Nanobody mutations against a Cohaesibacter phage tail assembly chaperone

Target chaperone: MTLHDKLLRVANSYSEIVSRRLSAVSRQFFNDGQKLLAIEHGATLTCIRYEQAMRDFALNWPEGSEWPSDVDWPSDVPRQSVAKEPA

Starting nanobody: QVQLQESGGGLVQAGGSLRLSCAASGSISSDYSLTWYRQAPGKQREWVATMFRDDDIAYASSVEGRFTLSRDNAKNTVYLQMNSLKPEDTAVYYCNLDDDDGGYWGQGTQVTVSS

Backbone model:
């Protein structure tokens, strides 16, 4: 999975969890409501910017919500212990 | 409130060039981003290119190398220079300026490329 794919996976998951349109999530995290939409169409970011975005999502992840299991948590962001019980 | 006006469309022979303009007016933020879309008859709207708030630019692969975005901040206008035009570029071209609650759309300008 490319950095591009990982970012979109996380951004779409966030959008669903907080019930906000992707353009609103884009404005929150990139200060540009068109950024995530353009990325879906194949636009790219620098590796540094992808890493910063992943950190920003992790720092703002809704408490108690599950992070996408197919994307690594950023190593430099403290992660809460798993509080979720098995289903 | 923001109003967008596209201009510069028309009829051109294949291989020719046109420059589209998207002029923004009203209570506009100095840090907007702008996207061009196009829609051919009977087709879904297609992303063409975006100029971001930081002046970075992204193009659809179908137009990269042929189309060029630029901005004139003094006029609040974004230009789409279209070179080496092909019949498949025939469409209504729309500009879209974004905010959190939705976007502002222009009325569109027709581009027709004859073979």
């Amino acid at each position: 999975m490319t950095l591009h794919d990982k970012l979109l996976r996380v951004a779409n998951s966030y959008s669903e969890i907080v019930s906000r349109r992707l353009s609103a999530v884009s404005r929150q995290f990139f200060n540009d409501g068109q950024k995530l939409l353009a990325i879906e169409h194949g636009a790219t970011l620098t590796c540094i910017r992808y890493e910063q975005a992943m950190r920003d999502f992790a720092l703002n992840w809704p408490e108690g919500s599950e992070w996408p299991s197919d994307v690594d948590w950023p190593s430099d962001v403290p992660r809460q212990s798993v509080a979720k019980e098995p289903a | 409130q923001v109003q967008l006006q596209e201009s510069g469309g028309g009829l051109v022979q294949a291989g020719g060039s046109l420059r589209l303009s998207c002029a923004a007016s009203g209570s506009i933020s100095s840090d907007y981003s702008l996207t061009w879309y196009r829609q051919a008859p009977g087709k879904q709207r297609e992303w063409v290119a975006t100029m971001f708030r930081d002046d970075d630019i992204a193009y659809a692969s179908s137009v990269e190398g042929r189309f060029t975005l630029s901005r004139d901040n003094a006029k609040n206008t974004v230009y789409l220079q279209m070179n080496s035009l092909k019949p498949e570029d025939t469409a209504v071209y729309y500009c879209n300026l974004d905010d959190d609650d939705g976007g502002y759309w222009g009325q569109g300008t027709q581009v027709t490329v004859s073979s």

The site spans the target's helical Ser23, Ala24, Arg27, Gln34, Lys35, Leu37, Ala38 and His41, and its loop residues Arg20, Arg21, Asn31, Asp32, Gly33 and Ala43. All structures and effects here come from computation, not experiment. Numbering is sequential along each chain. Each step mutates the parent sequence, the best nanobody so far, and is compared with it.

Q: The binder's CDR1 Thr35 hydrogen-bonds to target Gln34. What does T35S do?

A: The predicted effect is neutral, and the parent stays. Serine keeps the bond, suggesting that threonine's methyl group adds little.

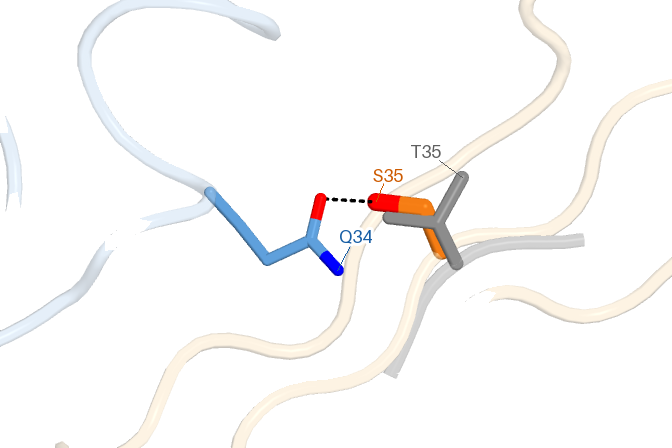
T35S beside target Gln34, with old side chains gray, new ones orange and target residues blue. In every panel, a dashed line is a polar contact in that particular model; the text goes by what most predictions agree on, which may be fewer bonds.

Q: In CDR2, Phe52 rests against target Lys35 and Ala38. How does F52L fare?

A: It underperforms in silico and is dropped. Leucine touches target Gln34 and Lys35 but not Ala38, so it probably covers this helix less fully than the ring.

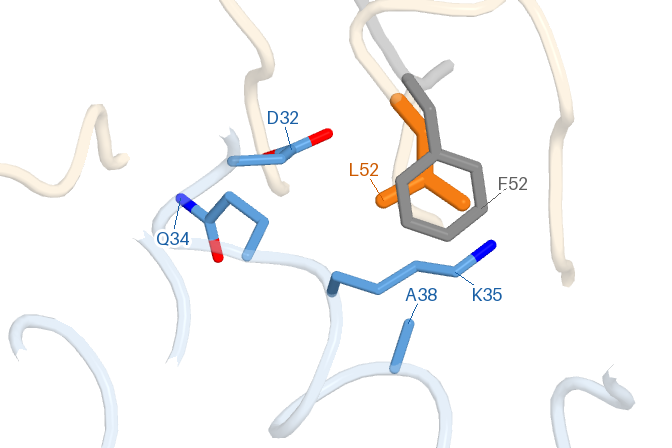
F52L with target Asp32, Gln34, Lys35 and Ala38.

Q: Besides Thr35, the binder meets target Gln34 through CDR3 Asp98, which also hydrogen-bonds to the target's Gly33 backbone. What follows from T35E/D98S?

A: The pair scores far below the parent. No reliable pose emerges. Glutamate may be too long for position 35, but either mutation could be responsible.

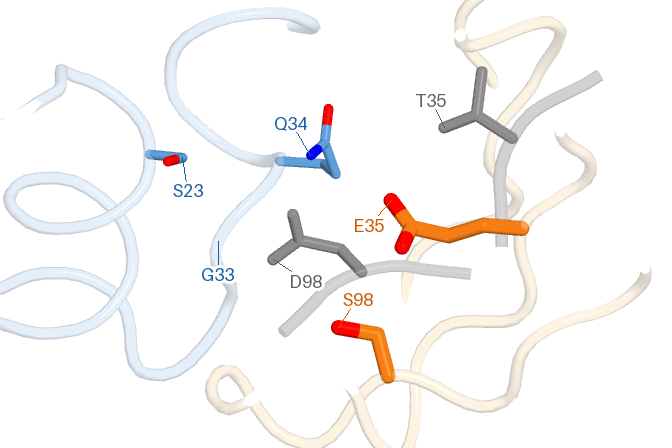
T35E/D98S with target Ser23, Gly33 and Gln34.

Q: CDR1 Ser33 hydrogen-bonds to target Asp32, and CDR3 Asp100 forms a salt bridge with target Arg27. What about S33F/D100T?

A: The predicted effect is strongly negative. The model cannot place the binder with confidence, perhaps because a hydroxyl and a charge pair disappear together.

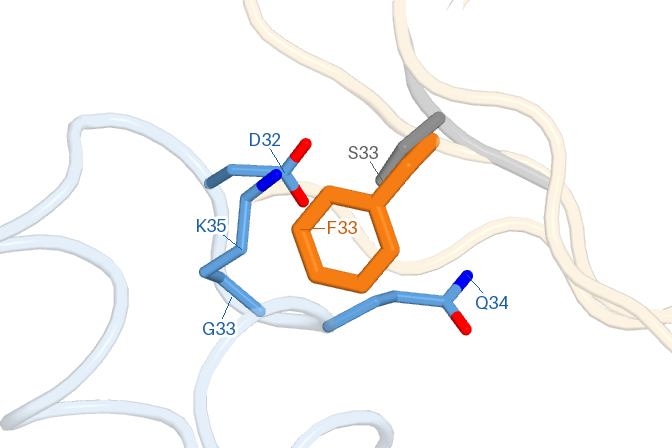
S33F overlaid on the parent's pose, with target Asp32, Gly33, Gln34 and Lys35.

Q: CDR3 Leu97 only grazes target Gln34. Does L97Y matter?

A: It outperforms the parent in silico and is carried forward. Tyrosine merely brushes target Arg27 and Gln34, but the binder's framework Tyr37 now hydrogen-bonds to target His41, and its Asp98 pairs with target Arg21. The benefit seems indirect, possibly through the shape of CDR3.

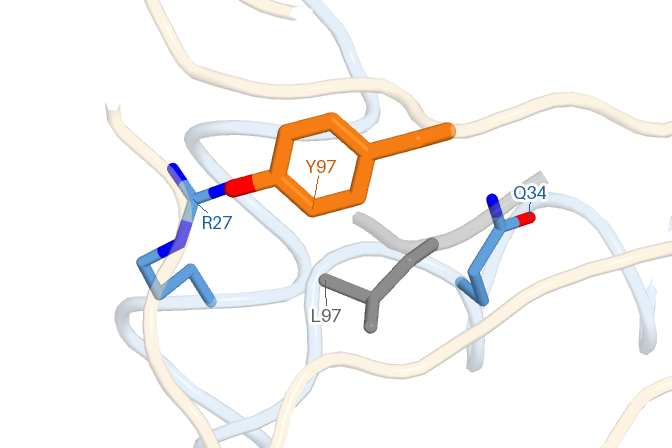
L97Y with target Arg27 and Gln34.

Q: CDR2 Arg53 hydrogen-bonds to target Asn31 through its side chain and to target Asp32 through its backbone. What does R53G do?

A: It scores far below the parent. The pose becomes uncertain. Glycine cannot reach out to target Asn31 and may loosen CDR2, so this arginine looks like an anchor.

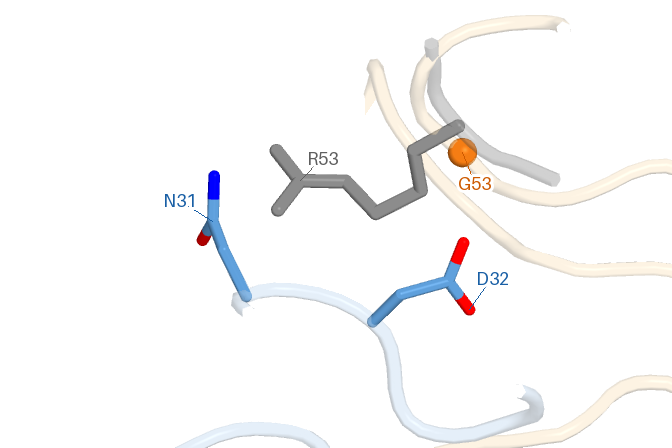
R53G overlaid on the parent's pose, with target Asn31 and Asp32.

Q: The binder's Ser33 bonds to target Asp32, while its Asp98 now engages target Arg21, Ser23 and Leu37. How does S33N/D98P fare?

A: It underperforms badly in silico. The binder shifts, both new residues hydrogen-bond to target Gln34 (proline by its backbone), and binder Thr35 loses its own bond there. The new bonds apparently do not make up for the displacement and the lost salt bridge.

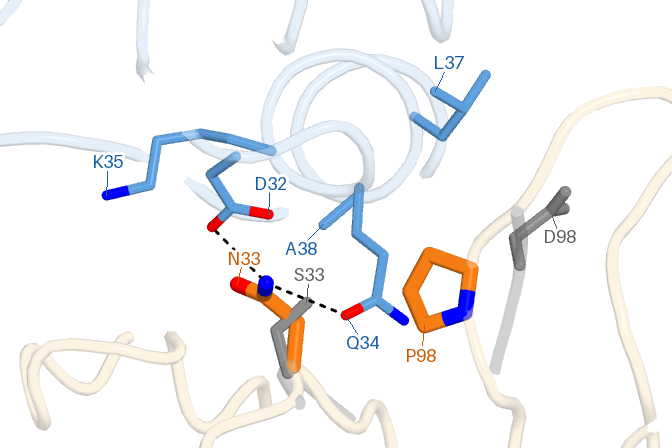
S33N/D98P with the parent overlaid on the new pose, near target Asp32, Gln34, Lys35, Leu37 and Ala38.

Q: CDR1 Leu34 hardly meets target Gln34, and the backbone of CDR3 Asp99 bonds to target Arg21 and Ser23. What comes of L34Q/D99E?

A: The predicted effect is strongly negative. Glutamate only skims target Arg27, and the binder's Tyr37 loses target His41. Position 34 still makes little contact; it usually faces a nanobody's core, where glutamine could be disruptive.

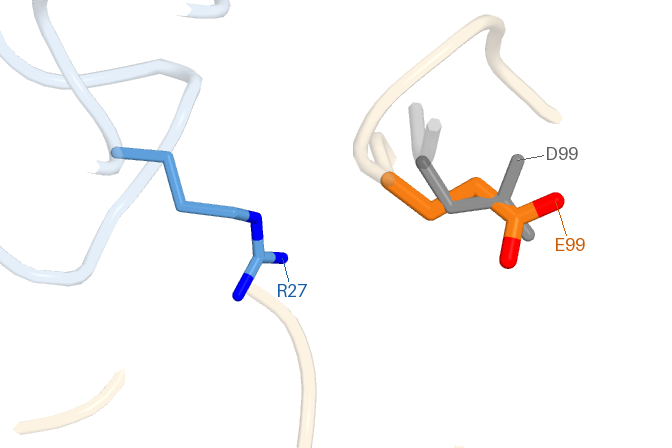
D99E with the parent overlaid on the new pose, near target Arg27.

Q: The binder's Ser33, Arg53 and CDR3 Asn96 hydrogen-bond across target Asn31, Asp32 and Gln34. What does S33T/R53N/N96T do?

A: It scores far below the parent. No dependable pose is found. All three replacements are polar, so reach and geometry probably matter, though their effects cannot be separated.

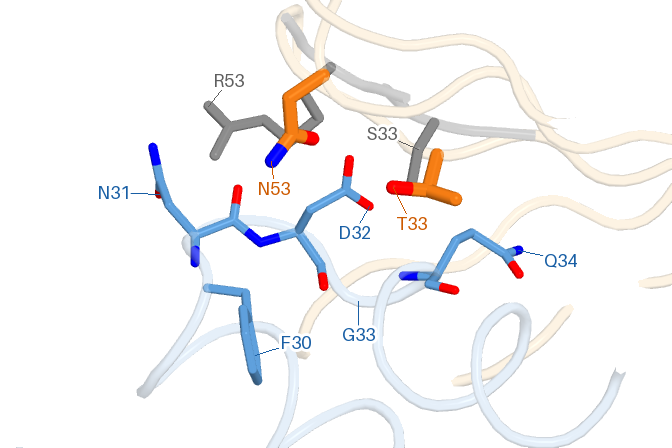
S33T/R53N overlaid on the parent's pose, with target Phe30, Asn31, Asp32, Gly33 and Gln34.

Q: CDR1 Tyr32 has no lasting target contact, CDR2 Asp56 grazes target Lys35, and CDR3 Gly102 grazes target Arg21. What about Y32F/D56E/G102L?

A: The predicted effect is positive, and this becomes the parent sequence. The longer Glu56 forms a salt bridge with target Lys35, Leu102's backbone bonds to target Arg21, and Phe32 stays out of contact. Either new interaction could help, but no mutation is tested alone.

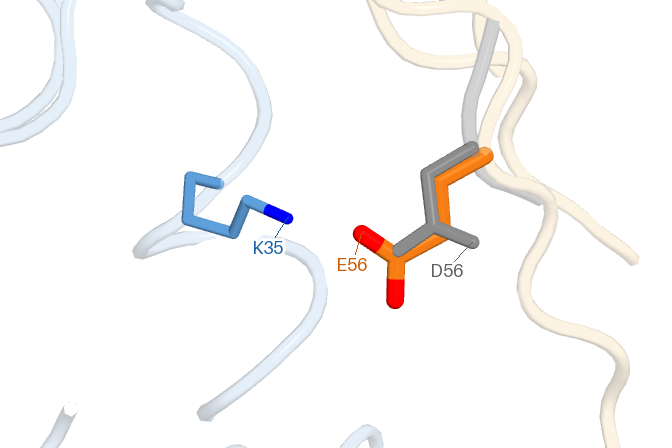
D56E with target Lys35.

Q: The binder's Tyr97 lies lightly against target Gln34. How does Y97P fare?

A: It underperforms by a wide margin in silico. Proline gains a backbone bond to target Gln34, but neighboring Asp98 gives up target Arg21 and Ser23 for Arg27. The rigid ring likely reshapes CDR3.

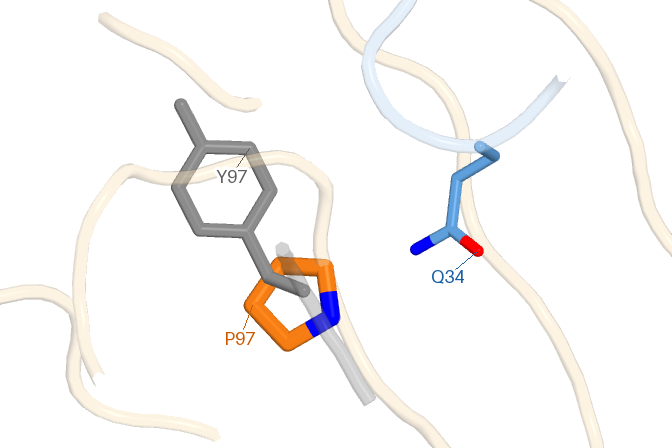
Y97P with target Gln34.

Q: What does Y97R do to that same light contact?

A: It too scores far below the parent. Arginine makes the same backbone bond, while binder Asp98 again loses target Arg21 and Ser23 and now sits near the like-charged target Asp32. Two very different replacements disturb the same neighbor, suggesting that tyrosine holds the loop in place.

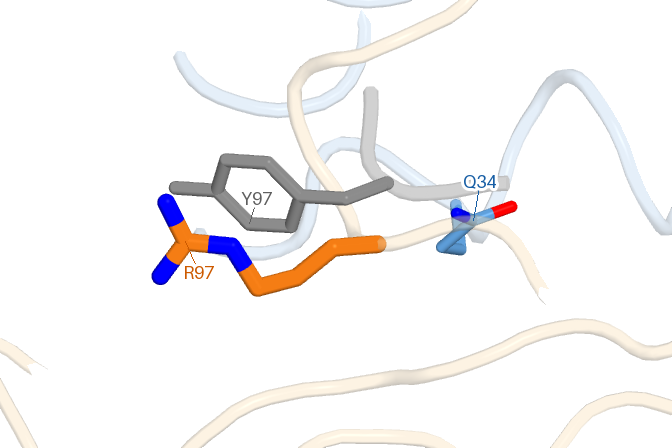
Y97R with target Gln34.

Q: The binder's Ser33 contacts target Asp32 and Gln34, which its Leu34 scarcely reaches. What follows from S33H/L34G?

A: The predicted effect is strongly negative. Histidine makes only faint contact, glycine makes none consistently, and binder Asn96 loses its bonds to target Gln34. A bulky ring, a cavity left by leucine, or both may be at fault.

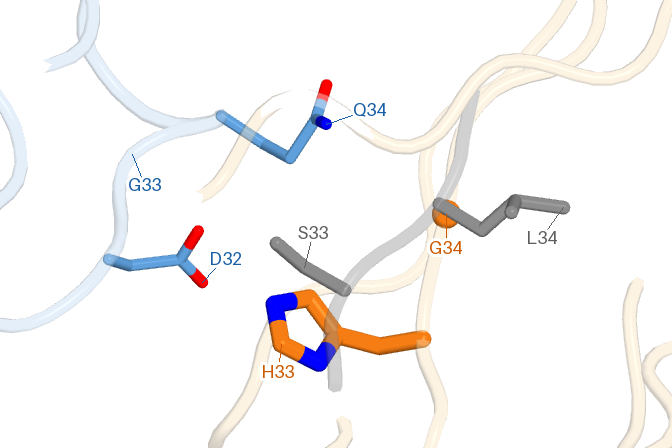
S33H/L34G with target Asp32, Gly33 and Gln34.

Q: The binder's Phe52 now covers target Asp32, Gln34, Lys35 and Ala38. What does F52D do?

A: It underperforms severely in silico. The binder has no trustworthy pose. Although target Lys35 is close, aspartate probably sacrifices too much packing and may repel target Asp32.

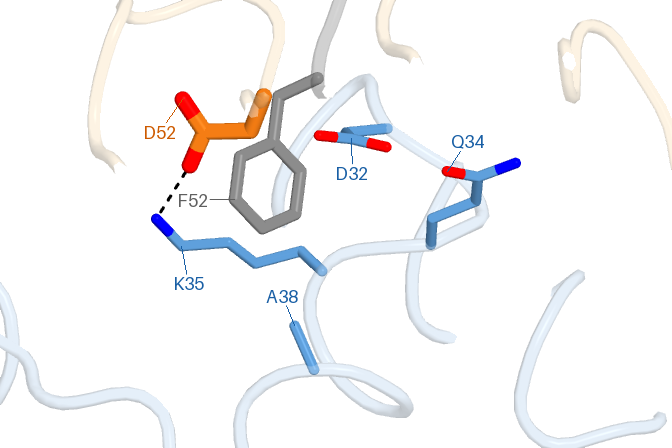
F52D with target Asp32, Gln34, Lys35 and Ala38.

Q: In CDR3, Asp98 engages target Arg21, Ser23 and Leu37, Leu102's backbone bonds to target Arg21, and Gly103 grazes that arginine. How does D98W/L102G/G103E fare?

A: It scores below the parent and is set aside. Tryptophan lies against the same three target residues without aspartate's polar bonds, Gly102 loses the backbone bond, and Glu103 finds no steady partner. Any of these could account for the decline.

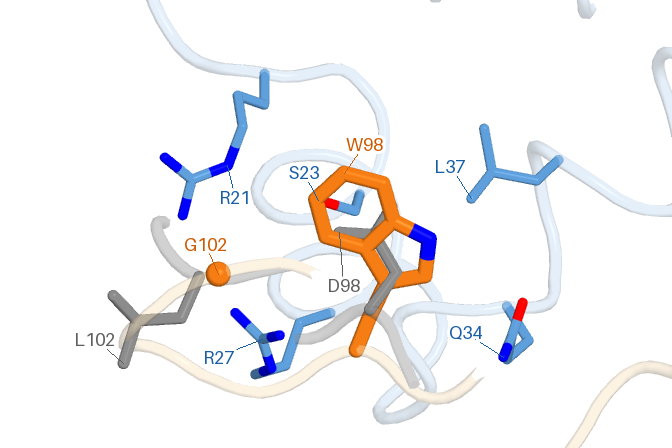
D98W/L102G with target Arg21, Ser23, Arg27, Gln34 and Leu37.

Q: The binder's Thr35 bonds to target Gln34, its Arg53 to target Asn31 and Asp32, and its Asp100 to target Arg20, Ser23 and Ala24. What about T35V/R53G/D100N?

A: The predicted effect is strongly negative. Placement is again unreliable. R53G alone did as much in an earlier parent, so this says little about the lost hydroxyl and acid.

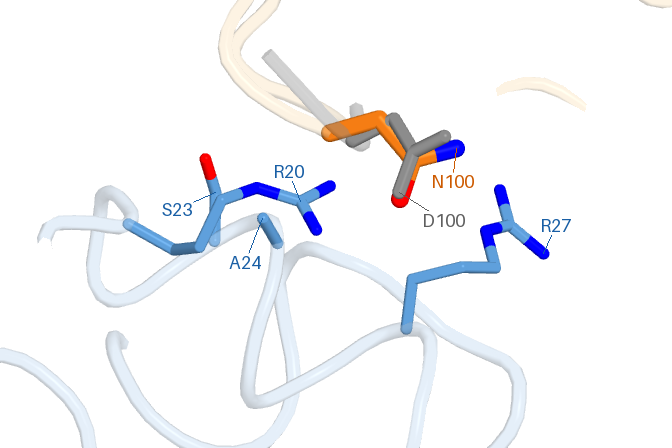
D100N with target Arg20, Ser23, Ala24 and Arg27.

Q: CDR2 Asp55 has no stable target contact, and Asp98 still meets target Arg21, Ser23 and Leu37. What does D55G/D98W do?

A: It outperforms the parent in silico and replaces it. Gly55 stays out of contact, Trp98's broad ring lies against those three target residues, and binder Asp101 gains contacts with target Arg20 and Arg21. The previous tryptophan variant's decline therefore may stem from L102G or G103E, although D55G could be contributing here.

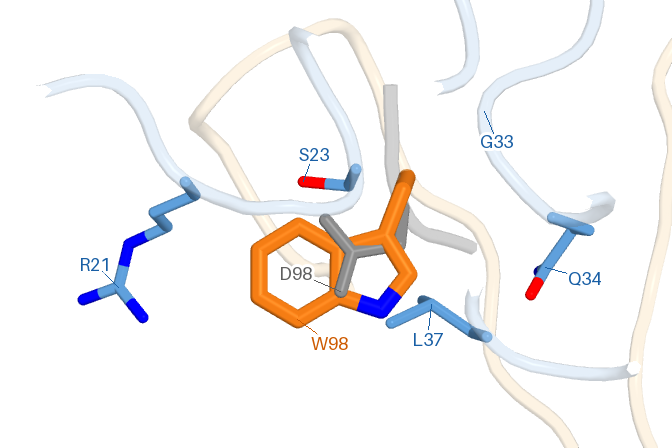
D98W with target Arg21, Ser23, Gly33, Gln34 and Leu37.

Q: The binder's Asn96 hydrogen-bonds to target Gln34, while its Asp101 forms a salt bridge with target Arg20 and bonds to target Arg21. What comes of N96R/D101H?

A: It scores far below the parent. The model settles on no convincing pose. Adding a long cation and removing an acid plausibly both clash with this arginine-rich surface.

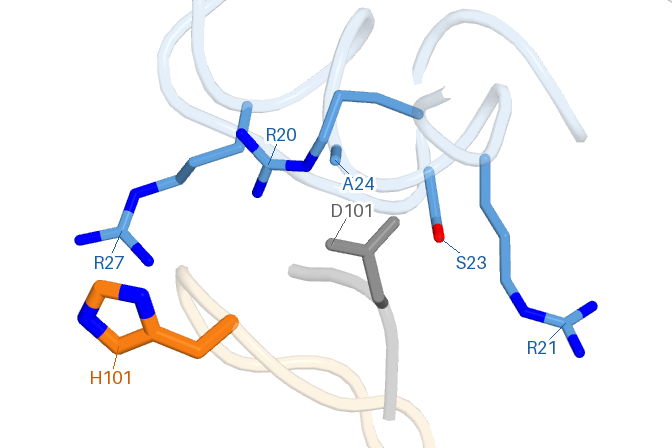
D101H overlaid on the parent's pose, with target Arg20, Arg21, Ser23, Ala24 and Arg27.

Q: The binder's Phe52 still spans target Asp32, Gln34, Lys35 and Ala38. How does F52L fare in this parent?

A: The predicted effect is negative, so phenylalanine stays. Leucine reaches only target Gln34 and Lys35, and binder Asn96 loses a bond to Gln34. The result in two backgrounds suggests that the ring's breadth matters.

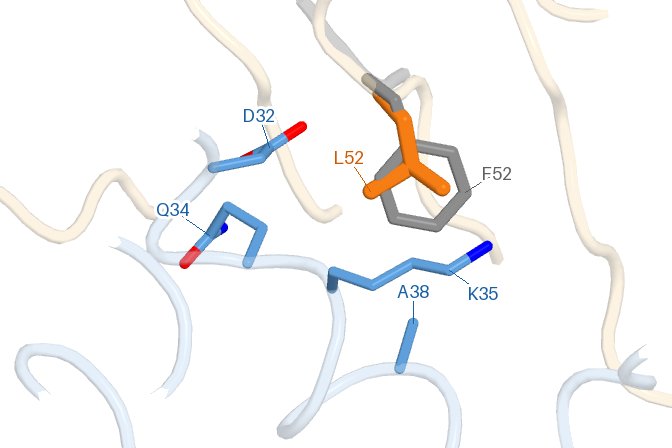
F52L with target Asp32, Gln34, Lys35 and Ala38.

The best design carries Y32F/D55G/D56E/L97Y/D98W/G102L, scores far above the starting nanobody and has a confidently predicted interface.

Final nanobody: QVQLQESGGGLVQAGGSLRLSCAASGSISSDFSLTWYRQAPGKQREWVATMFRDGEIAYASSVEGRFTLSRDNAKNTVYLQMNSLKPEDTAVYYCNYWDDDLGYWGQGTQVTVSS

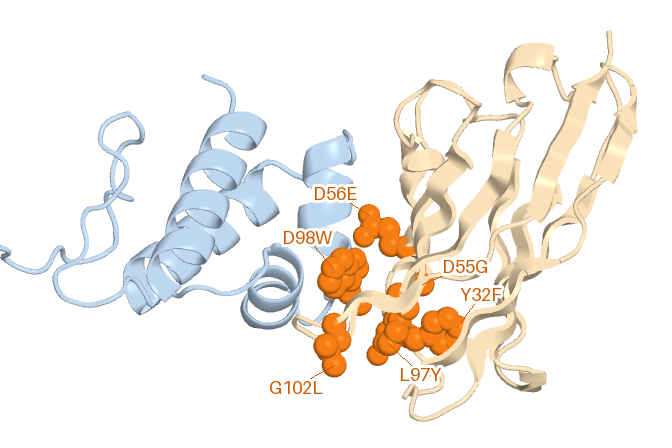
The final complex, with the target pale blue, the binder pale orange and side chains that differ from the start as orange spheres.

The predictions favor a binder that surrounds target Gln34 and the loop before it. That means small hydroxyl residues at binder positions 33 and 35, asparagine at 96, an aromatic ring at 52 and arginine at 53 to reach target Asn31. Framework Tyr37 and Trp47 cover target His41. In CDR3, tyrosine is favored at 97 despite little direct contact. Support for Trp98 over target Arg21, Ser23 and Leu37, for Leu102, and for the acids Glu56 and Asp101 facing target Lys35 and Arg20 comes only from combined mutations.

The predictions argue against shrinking binder Phe52 or Arg53 and against proline or arginine at 97. Less certainly, they discourage bulk at 33, replacing Leu34 and making CDR3 more positive beside the target's arginines.